Nanobody variants against a TNase-like protein

The target is a TNase-like domain-containing protein from Bacillaceae.

Target sequence: MKLTGATETGRIPARLVETIDGDTIKVMVMGKIETVRYLLIDTPESKKPGLCIQPYAREAAIRNENLVKGGPLSLEFEQGNTKDSYGRLLAYVYVDGQSVQEKLLLEGLARVAYIINQPYKYLLEYQSDERMAKEDKRKIWSRPGYVTSRGFNGCGM

Starting nanobody, numbered sequentially along the chain: EVQLVESGGGVVQPGGSLRLSCAASGFTFSYYKMYWYRQAAGIERELIAYILYFGDTEYVDSVKGRFTISRDNSENTMYLQMNSLRAEDTGLYYCARTEPGGLLMGFGPSDIQHWGQGTLVTVSS

A model of the two together, with the target as the first chain:
Amino acid sequence: MKLTGATETGRIPARLVETIDGDTIKVMVMGKIETVRYLLIDTPESKKPGLCIQPYAREAAIRNENLVKGGPLSLEFEQGNTKDSYGRLLAYVYVDGQSVQEKLLLEGLARVAYIINQPYKYLLEYQSDERMAKEDKRKIWSRPGYVTSRGFNGCGM
Amino acid sequence: EVQLVESGGGVVQPGGSLRLSCAASGFTFSYYKMYWYRQAAGIERELIAYILYFGDTEYVDSVKGRFTISRDNSENTMYLQMNSLRAEDTGLYYCARTEPGGLLMGFGPSDIQHWGQGTLVTVSS
């Protein structure tokens, strides 16, 4: 096994087990099955107990699935931000060397969120992707008032 | 047919300045983050700076305060102003573009899909 720790970039190979929604997957990594919650982004929710389906939730989930099935998967961690209170791994997620978070943000399927324990290596880059999507009114940003600082305001159409 | 064409390289004395340009064509320039890399003899290309869609920039420590990256989206051109040049700045300078959602600072050149041909900067007395 050529696992002398992380790669030069600090990325650790992972194998997809299943997709959960637009910002959450289950993987095999370092010999364990883990749930990974994507650092710094939030996608619309398709189902929460007692809540409606948020616009673009299904599209975000489908896009995430297509991305993470499209090539070699790897994770990058942020020191001090490796697990949430539910025991999920918090990670930057890459497929074939390309950031899944940045693609979802740029395509208007995610917002930047959960800026809790700075610094974050890629916050500036993610905010720039988000701004591009917002100014271009892509998907979630095409609905006035839908994206707020607290999440997604409204239910399906 | 993505094209990236660097210019502005040359020979300069230590402490001098040069301004590099990267003329871009074949794509919607404003939709892409843009990168400067350099390559000294016998060494892998290294990222030195990048500029985001709206002009925000990042630099490696060795060039911070000396180099300034900028872009003019209306002219499809990225620039690198290099001041206080040192002998260790000698090398080929490449502009680069990735796919959308591409790599961030700290990644090697194997993740870049589109390169210019490079422009040579020589800092010598």

Every structure here, and every gain, loss or tie in binding, is a computational estimate rather than a measurement.

The first variant changes binder Lys33 to Arg and Phe107 to Asp. Lys33, in CDR1, forms salt bridges with target Glu102 and Asp129, while Phe107, in CDR3, rests against target Arg11 and Tyr94. Introducing the pair sharply lowers predicted affinity, so the starting design remains the running best. No reliable binding pose emerges. Arginine may fit the acidic site poorly despite keeping the charge, or the lost aromatic packing may matter.

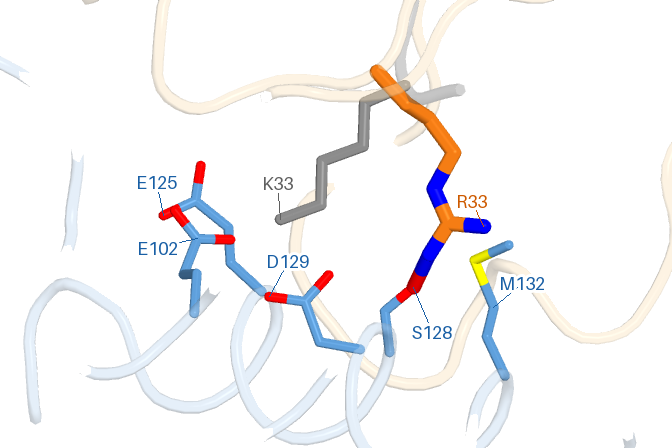
Lys33 to Arg near target Glu102, Glu125 and Asp129, with the old side chain gray, the new one orange and target residues blue. In every panel, a dashed line is a polar contact in that particular model; the discussion ignores those that don't recur across predictions.

Binder Lys33 to Leu, made alone, puts a hydrocarbon in place of the amine that pairs with target Glu102 and Asp129. The computed effect on binding is strongly unfavorable. The binder cannot be placed with confidence, which suggests that lysine's pairing with these acidic helix residues anchors the interface.

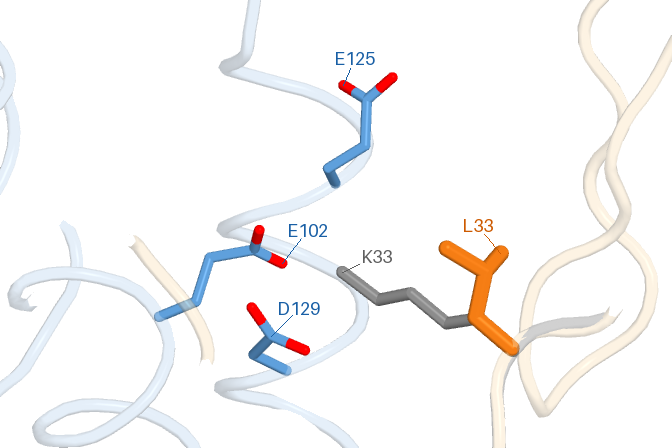
Lys33 to Leu, overlaid on the earlier pose, with target Glu102, Glu125 and Asp129.

Binder Gly101 to Arg adds a long, positive side chain where the CDR3 backbone hydrogen bonds to the backbone of target Ser99. This variant's affinity is estimated to be close to that of the running best, and the mutation is not kept. The pose shifts, the Ser99 bond is lost and Arg101 sits near the like charge of target Arg138, while binder Glu58 gains packing against target Met1. These changes may roughly cancel.

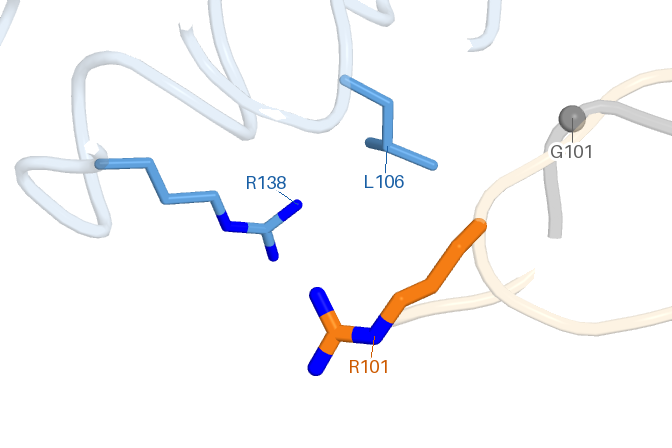
Gly101 to Arg, with the old binder overlaid on the new pose, beside target Leu106 and Arg138.

In CDR2, binder Tyr50 to Thr shortens a residue that lies against target Glu125 and hydrogen bonds to it. With threonine in place, the target is predicted to be engaged worse than by the running best. The pose is uncertain. Threonine keeps a hydroxyl but probably lacks the reach and packing surface of the ring.

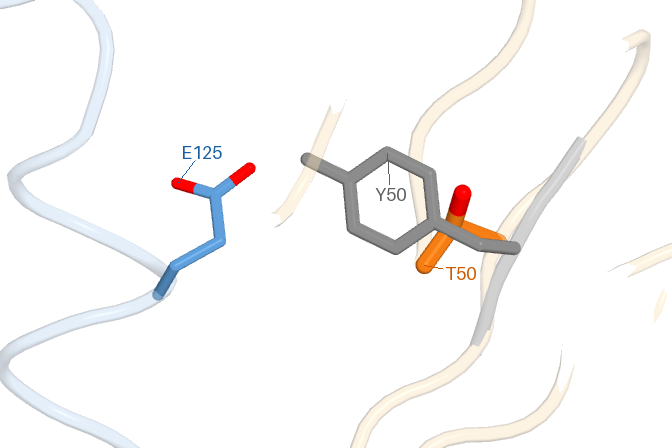
Tyr50 to Thr, overlaid on the earlier pose, with target Glu125.

The next variant combines binder Lys33 to Tyr with Phe54 to Met. Lys33 pairs with target Glu102 and Asp129, and Phe54, in CDR2, lies along a target helix at Arg131, Met132 and Glu135. Introducing both mutations greatly lowers modelled affinity, and no dependable pose is found. Tyrosine cannot form lysine's salt bridges, which could account for the drop, so the effect of methionine at position 54 remains unknown.

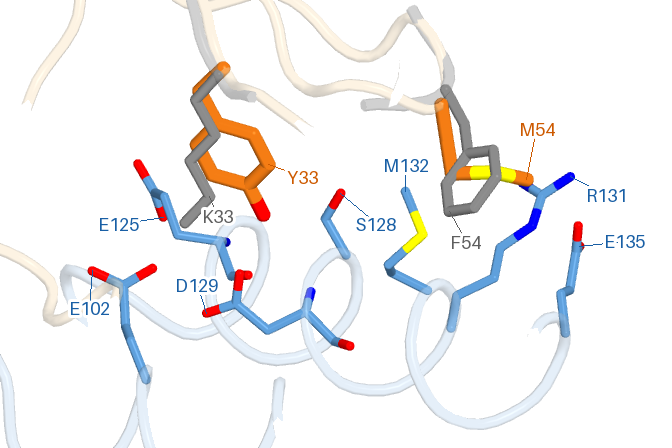
Lys33 to Tyr and Phe54 to Met, overlaid on the earlier pose, with target Glu102, Asp129, Arg131, Met132 and Glu135.

Binder Lys33 to Val and Tyr50 to Lys together remove the positive charge beside target Glu102 and Asp129 and add one where tyrosine contacts target Glu125. Evaluated computationally for binding, the pair is strongly unfavorable. The binder's placement is unresolved. A lysine at position 50 apparently cannot make up for the two original side chains, so the acidic patch seems to need more than a positive charge somewhere nearby.

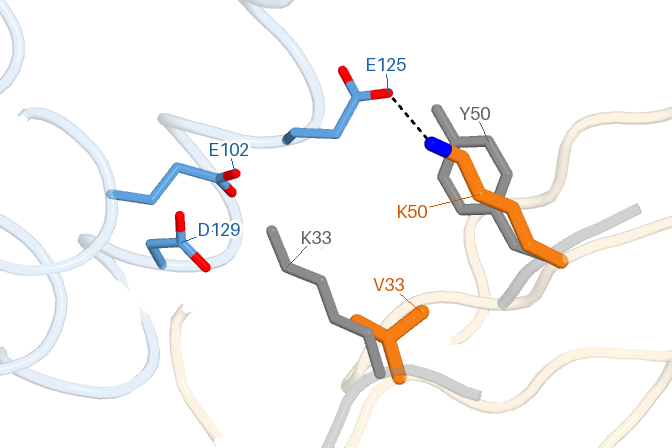
Tyr50 to Lys and Lys33 to Val, with target Glu102, Glu125 and Asp129.

In CDR3, binder Leu103 to Tyr is paired with Met105 to Val. Leu103 sits against target Gly97, and Met105 only grazes target Tyr122. The variant's affinity is estimated to be about that of the running best, which is still the starting design. Val105 packs more fully against Tyr122, but Tyr103 makes only light contact with target Ser99 and Glu102. Elsewhere, binder Tyr53 loses its packing with target Leu106, as does binder Phe107 with target Arg11. The variant appears to trade contacts without a net gain.

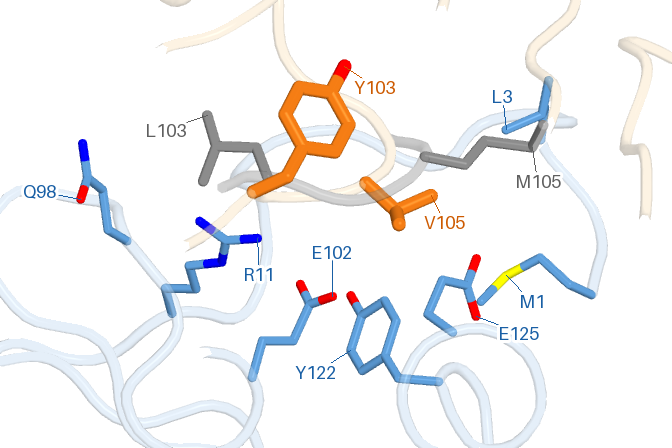
Leu103 to Tyr and Met105 to Val, with target Gln98, Glu102, Tyr122 and Glu125.

Binder Tyr53 to Arg comes with Gly106 to Asp. Tyr53, in CDR2, nestles among target Leu106, Ser128, Asp129 and Met132 and hydrogen bonds to Asp129, whereas Gly106 has no consistent contact. With both mutations in place, predicted engagement is far worse than for the running best. There is no trustworthy pose to inspect. Arginine could in principle pair with Asp129, but it may be a poor substitute for a ring packed against helices. Aspartate could also restrict CDR3 or add an unwelcome charge.

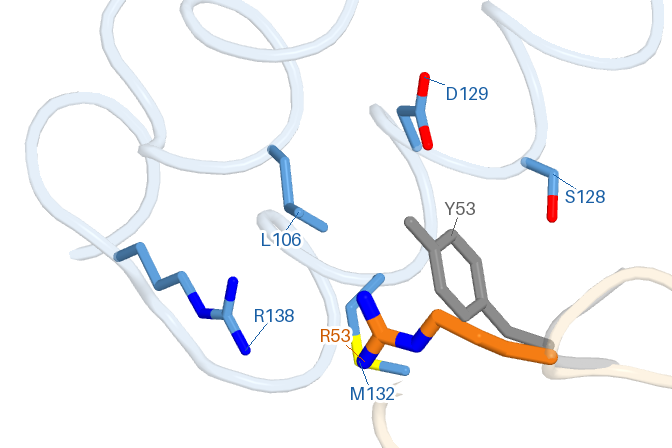
Tyr53 to Arg, overlaid on the earlier pose, with target Leu106, Ser128, Asp129 and Met132.

Binder Phe54 to Arg and Phe107 to Asp replace two aromatic rings with charges. Phe54 covers target Arg131, Met132 and Glu135, and Phe107 meets target Arg11 and Tyr94. Introducing the two lowers predicted affinity by a large margin and leaves the pose undetermined. Each new charge has a possible partner on the target, but that probably does not repay the lost nonpolar packing. The cost cannot be divided between the two positions.

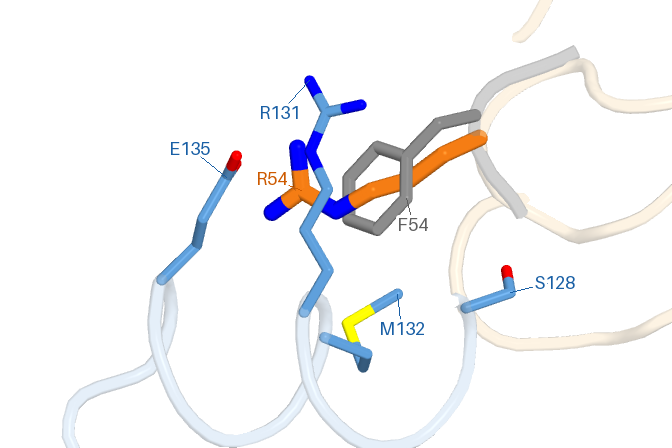
Phe54 to Arg, overlaid on the earlier pose, with target Arg131, Met132 and Glu135.

The next variant changes binder Tyr31 to Arg and Phe107 to Leu. Tyr31, in CDR1, leans on target Met132, and Phe107 on target Arg11 and Tyr94. The computed effect on binding is favorable, and this variant becomes the running best. Arg31 keeps the Met132 contact and adds a salt bridge to target Asp136, although it also approaches the positive target Arg138. Leu107 merely brushes target Ala6. The new salt bridge is a plausible source of the gain, but neither mutation is tested alone. An aromatic ring at position 107 is evidently dispensable in this combination.

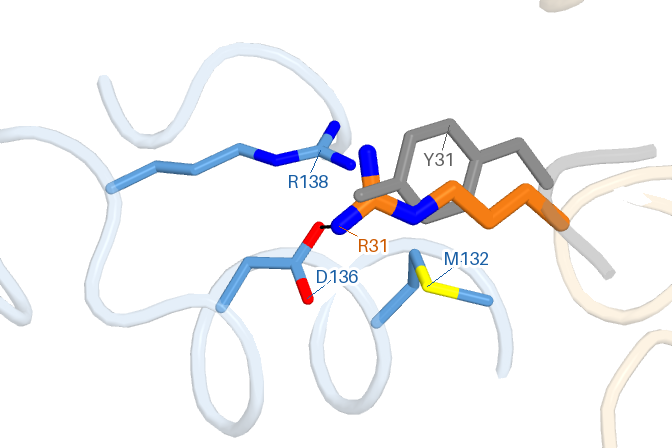
Tyr31 to Arg, with target Met132, Asp136 and Arg138.

On the design carrying Arg31 and Leu107, binder Leu52 to Gly is combined with Gly108 to Lys. Leu52, in CDR2, contacts target Leu124, Glu125 and Ser128, while Gly108 has no lasting contact. Affinity is estimated to be lower than that of the running best, so neither mutation is kept. Lys108 forms a salt bridge with target Glu8, but Gly52 retains none of leucine's packing, and binder Asp56 loses its contact with target Leu124. The new bridge may be too little to offset those losses, or CDR3 may prefer a flexible glycine at position 108.

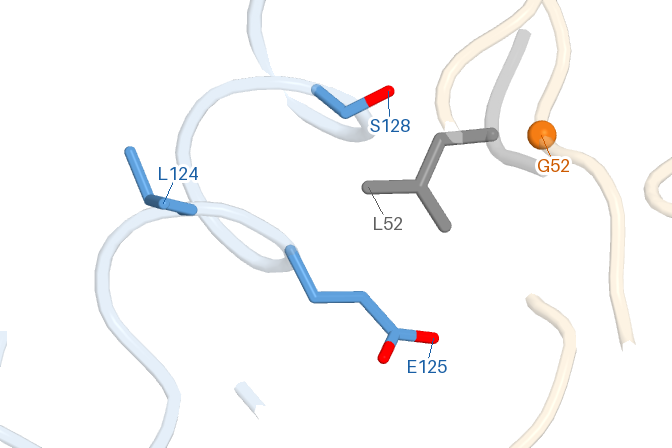
Leu52 to Gly, with target Leu124, Glu125 and Ser128.

Binder Gly102 to Tyr places a ring at a CDR3 position that only skims target Gln98, Ser99 and Glu102. With this mutation in place, the target is predicted to be engaged better than by the running best, and Tyr102 is carried forward. It packs against Gln98 and makes a backbone hydrogen bond to target Glu102. Binder Gly101 also gains a backbone hydrogen bond to that glutamate, and binder Leu103 settles against target Ser99 and Glu102. Binder Lys33 loses its bridge to target Asp129. The tyrosine probably helps both by filling space and by seating the neighboring loop residues more closely.

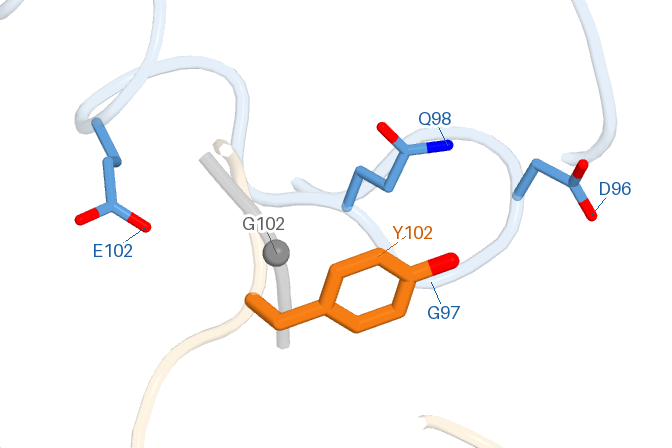
Gly102 to Tyr, with target Asp96, Gly97, Gln98 and Glu102.

Binder Arg31 to Gln and Lys33 to Val neutralize two CDR1 charges. Arg31 touches target Met132 and pairs with Asp136 near Arg138, while Lys33 now bridges target Glu102 and Glu125. Introducing the pair steeply lowers computed affinity, and no reliable pose is obtained. Loss of the salt bridges is the likely cause. Since every other replacement of Lys33 also accompanies a large drop, this says little about glutamine at position 31.

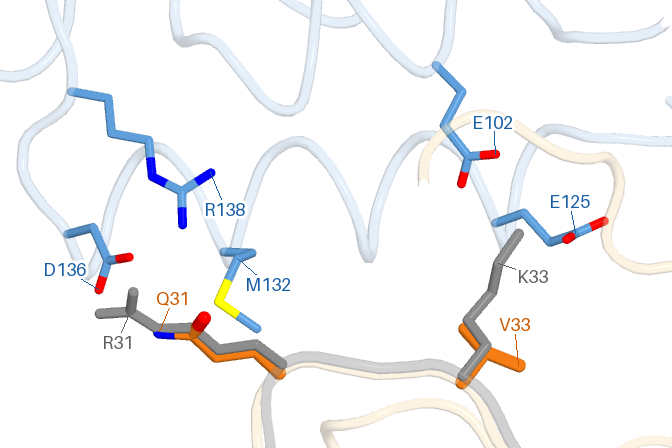
Arg31 to Gln and Lys33 to Val, overlaid on the earlier pose, with target Glu102, Glu125, Met132 and Asp136.

Binder Asp56 to Asn is tried with Met105 to Val. Asp56 rests on target Leu124, and Met105 now lies against target Lys121 and Tyr122. The predicted effect on binding is neutral, and the running best is unchanged. Asn56 keeps the Leu124 contact, which suggests that the charge matters little there. Val105 stays against Tyr122 and exchanges the Lys121 contact for a backbone hydrogen bond to target Arg11. Both variants containing Val105 are ties, so either nonpolar side chain seems acceptable.

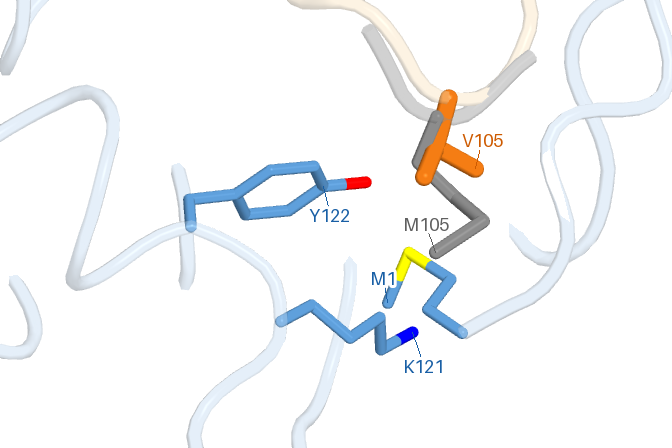
Met105 to Val, with target Met1, Lys121 and Tyr122.

Binder Leu52 to Gly is now paired with Gly106 to Tyr. Leu52 contacts target Leu124, Glu125 and Ser128, and Gly106 just reaches target Thr9. This variant's affinity is estimated to be higher than that of the running best, and both mutations are carried forward. Tyr106 packs against Glu8 in a target loop, and binder Pro100 gains contact with target Leu106. Gly52 again has no stable contact. Because it appears in both a loss and a gain, the added CDR3 packing is the likelier explanation, although the backgrounds differ and Tyr106 is not tested alone.

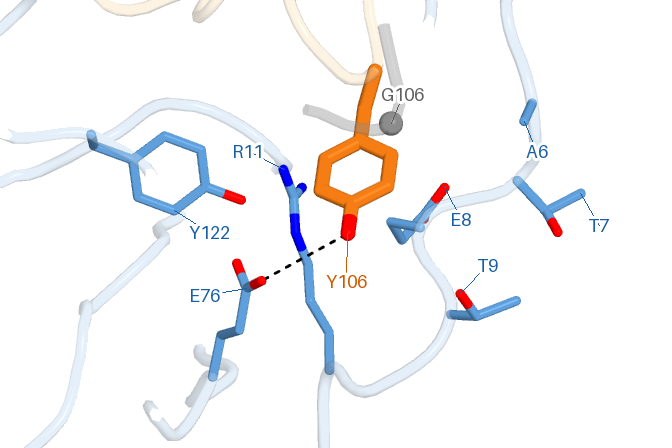
Gly106 to Tyr, with target Thr7, Glu8, Thr9 and Arg11.

Binder Tyr53 to Trp is combined with Tyr106 to Asp. Tyr53 lies against target Ser128, Asp129 and Met132 and hydrogen bonds to Asp129, while Tyr106 covers target Glu8. With these mutations in place, modelled engagement is far worse than for the running best. Trp53 keeps the packing and reaches target Leu106 but lacks the hydrogen bond. Asp106 contacts target Thr7 and forms a salt bridge with target Arg11, yet sits near the negative target Glu76. Binder Lys33 regains its bridge to Asp129, while binder Tyr102 loses its backbone bond to target Glu102. The lost hydrogen bonds and the charge repulsion may outweigh the added salt bridges.

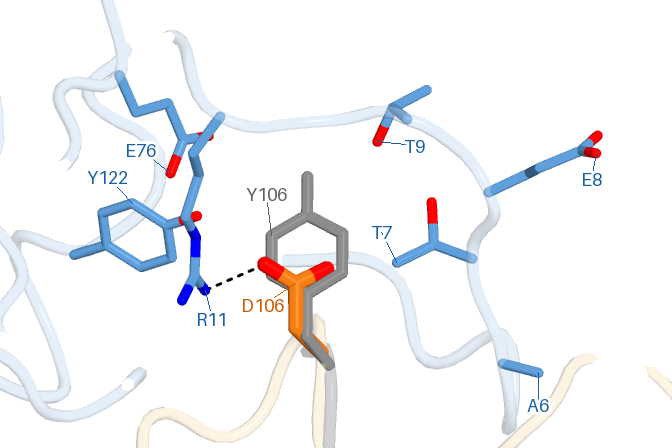
Tyr106 to Asp, with target Thr7, Glu8, Arg11 and Glu76.

The best design overall carries Tyr31 to Arg, Leu52 to Gly, Gly102 to Tyr, Gly106 to Tyr and Phe107 to Leu. It is predicted to bind far better than the starting design, and its interface is modelled with confidence.

Final sequence: EVQLVESGGGVVQPGGSLRLSCAASGFTFSRYKMYWYRQAAGIERELIAYIGYFGDTEYVDSVKGRFTISRDNSENTMYLQMNSLRAEDTGLYYCARTEPGYLLMYLGPSDIQHWGQGTLVTVSS

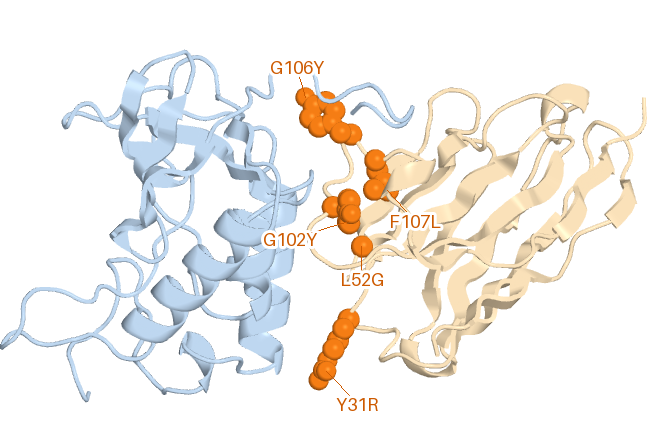
The whole final complex, with the target pale blue, the binder pale orange and side chains that differ from the start shown as orange spheres.

Against this target, the predictions favor well-placed positive charges in CDR1 facing the acidic helices. Binder Lys33, paired with target Glu102 and Glu125 in the final design, has the strongest support, and binder Arg31 adds a bridge to target Asp136. In CDR2 they favor keeping the aromatic residues: Tyr53, whose ring packs against the helix while it hydrogen bonds to target Asp129, and Phe54 over target Arg131, Met132 and Glu135. The evidence for both comes from paired mutations. Tyrosine is also preferred to threonine at binder position 50 in the starting design, although it is not among the final contacts.

In CDR3, the predictions favor tyrosine at position 102 against target Gln98 and, less certainly, at 106 against target Glu8. Around them, binder Gly101 bonds to the backbone of target Ser99, and binder Pro100, Leu103, Leu104 and Met105 supply nonpolar packing. Binder positions 56 and 105 appear to tolerate conservative changes, while the outcome of removing Leu52 depends on its context. The predictions argue against replacing Lys33, exchanging interface aromatics for charged residues, or assuming that an extra salt bridge will repay lost packing and hydrogen bonds.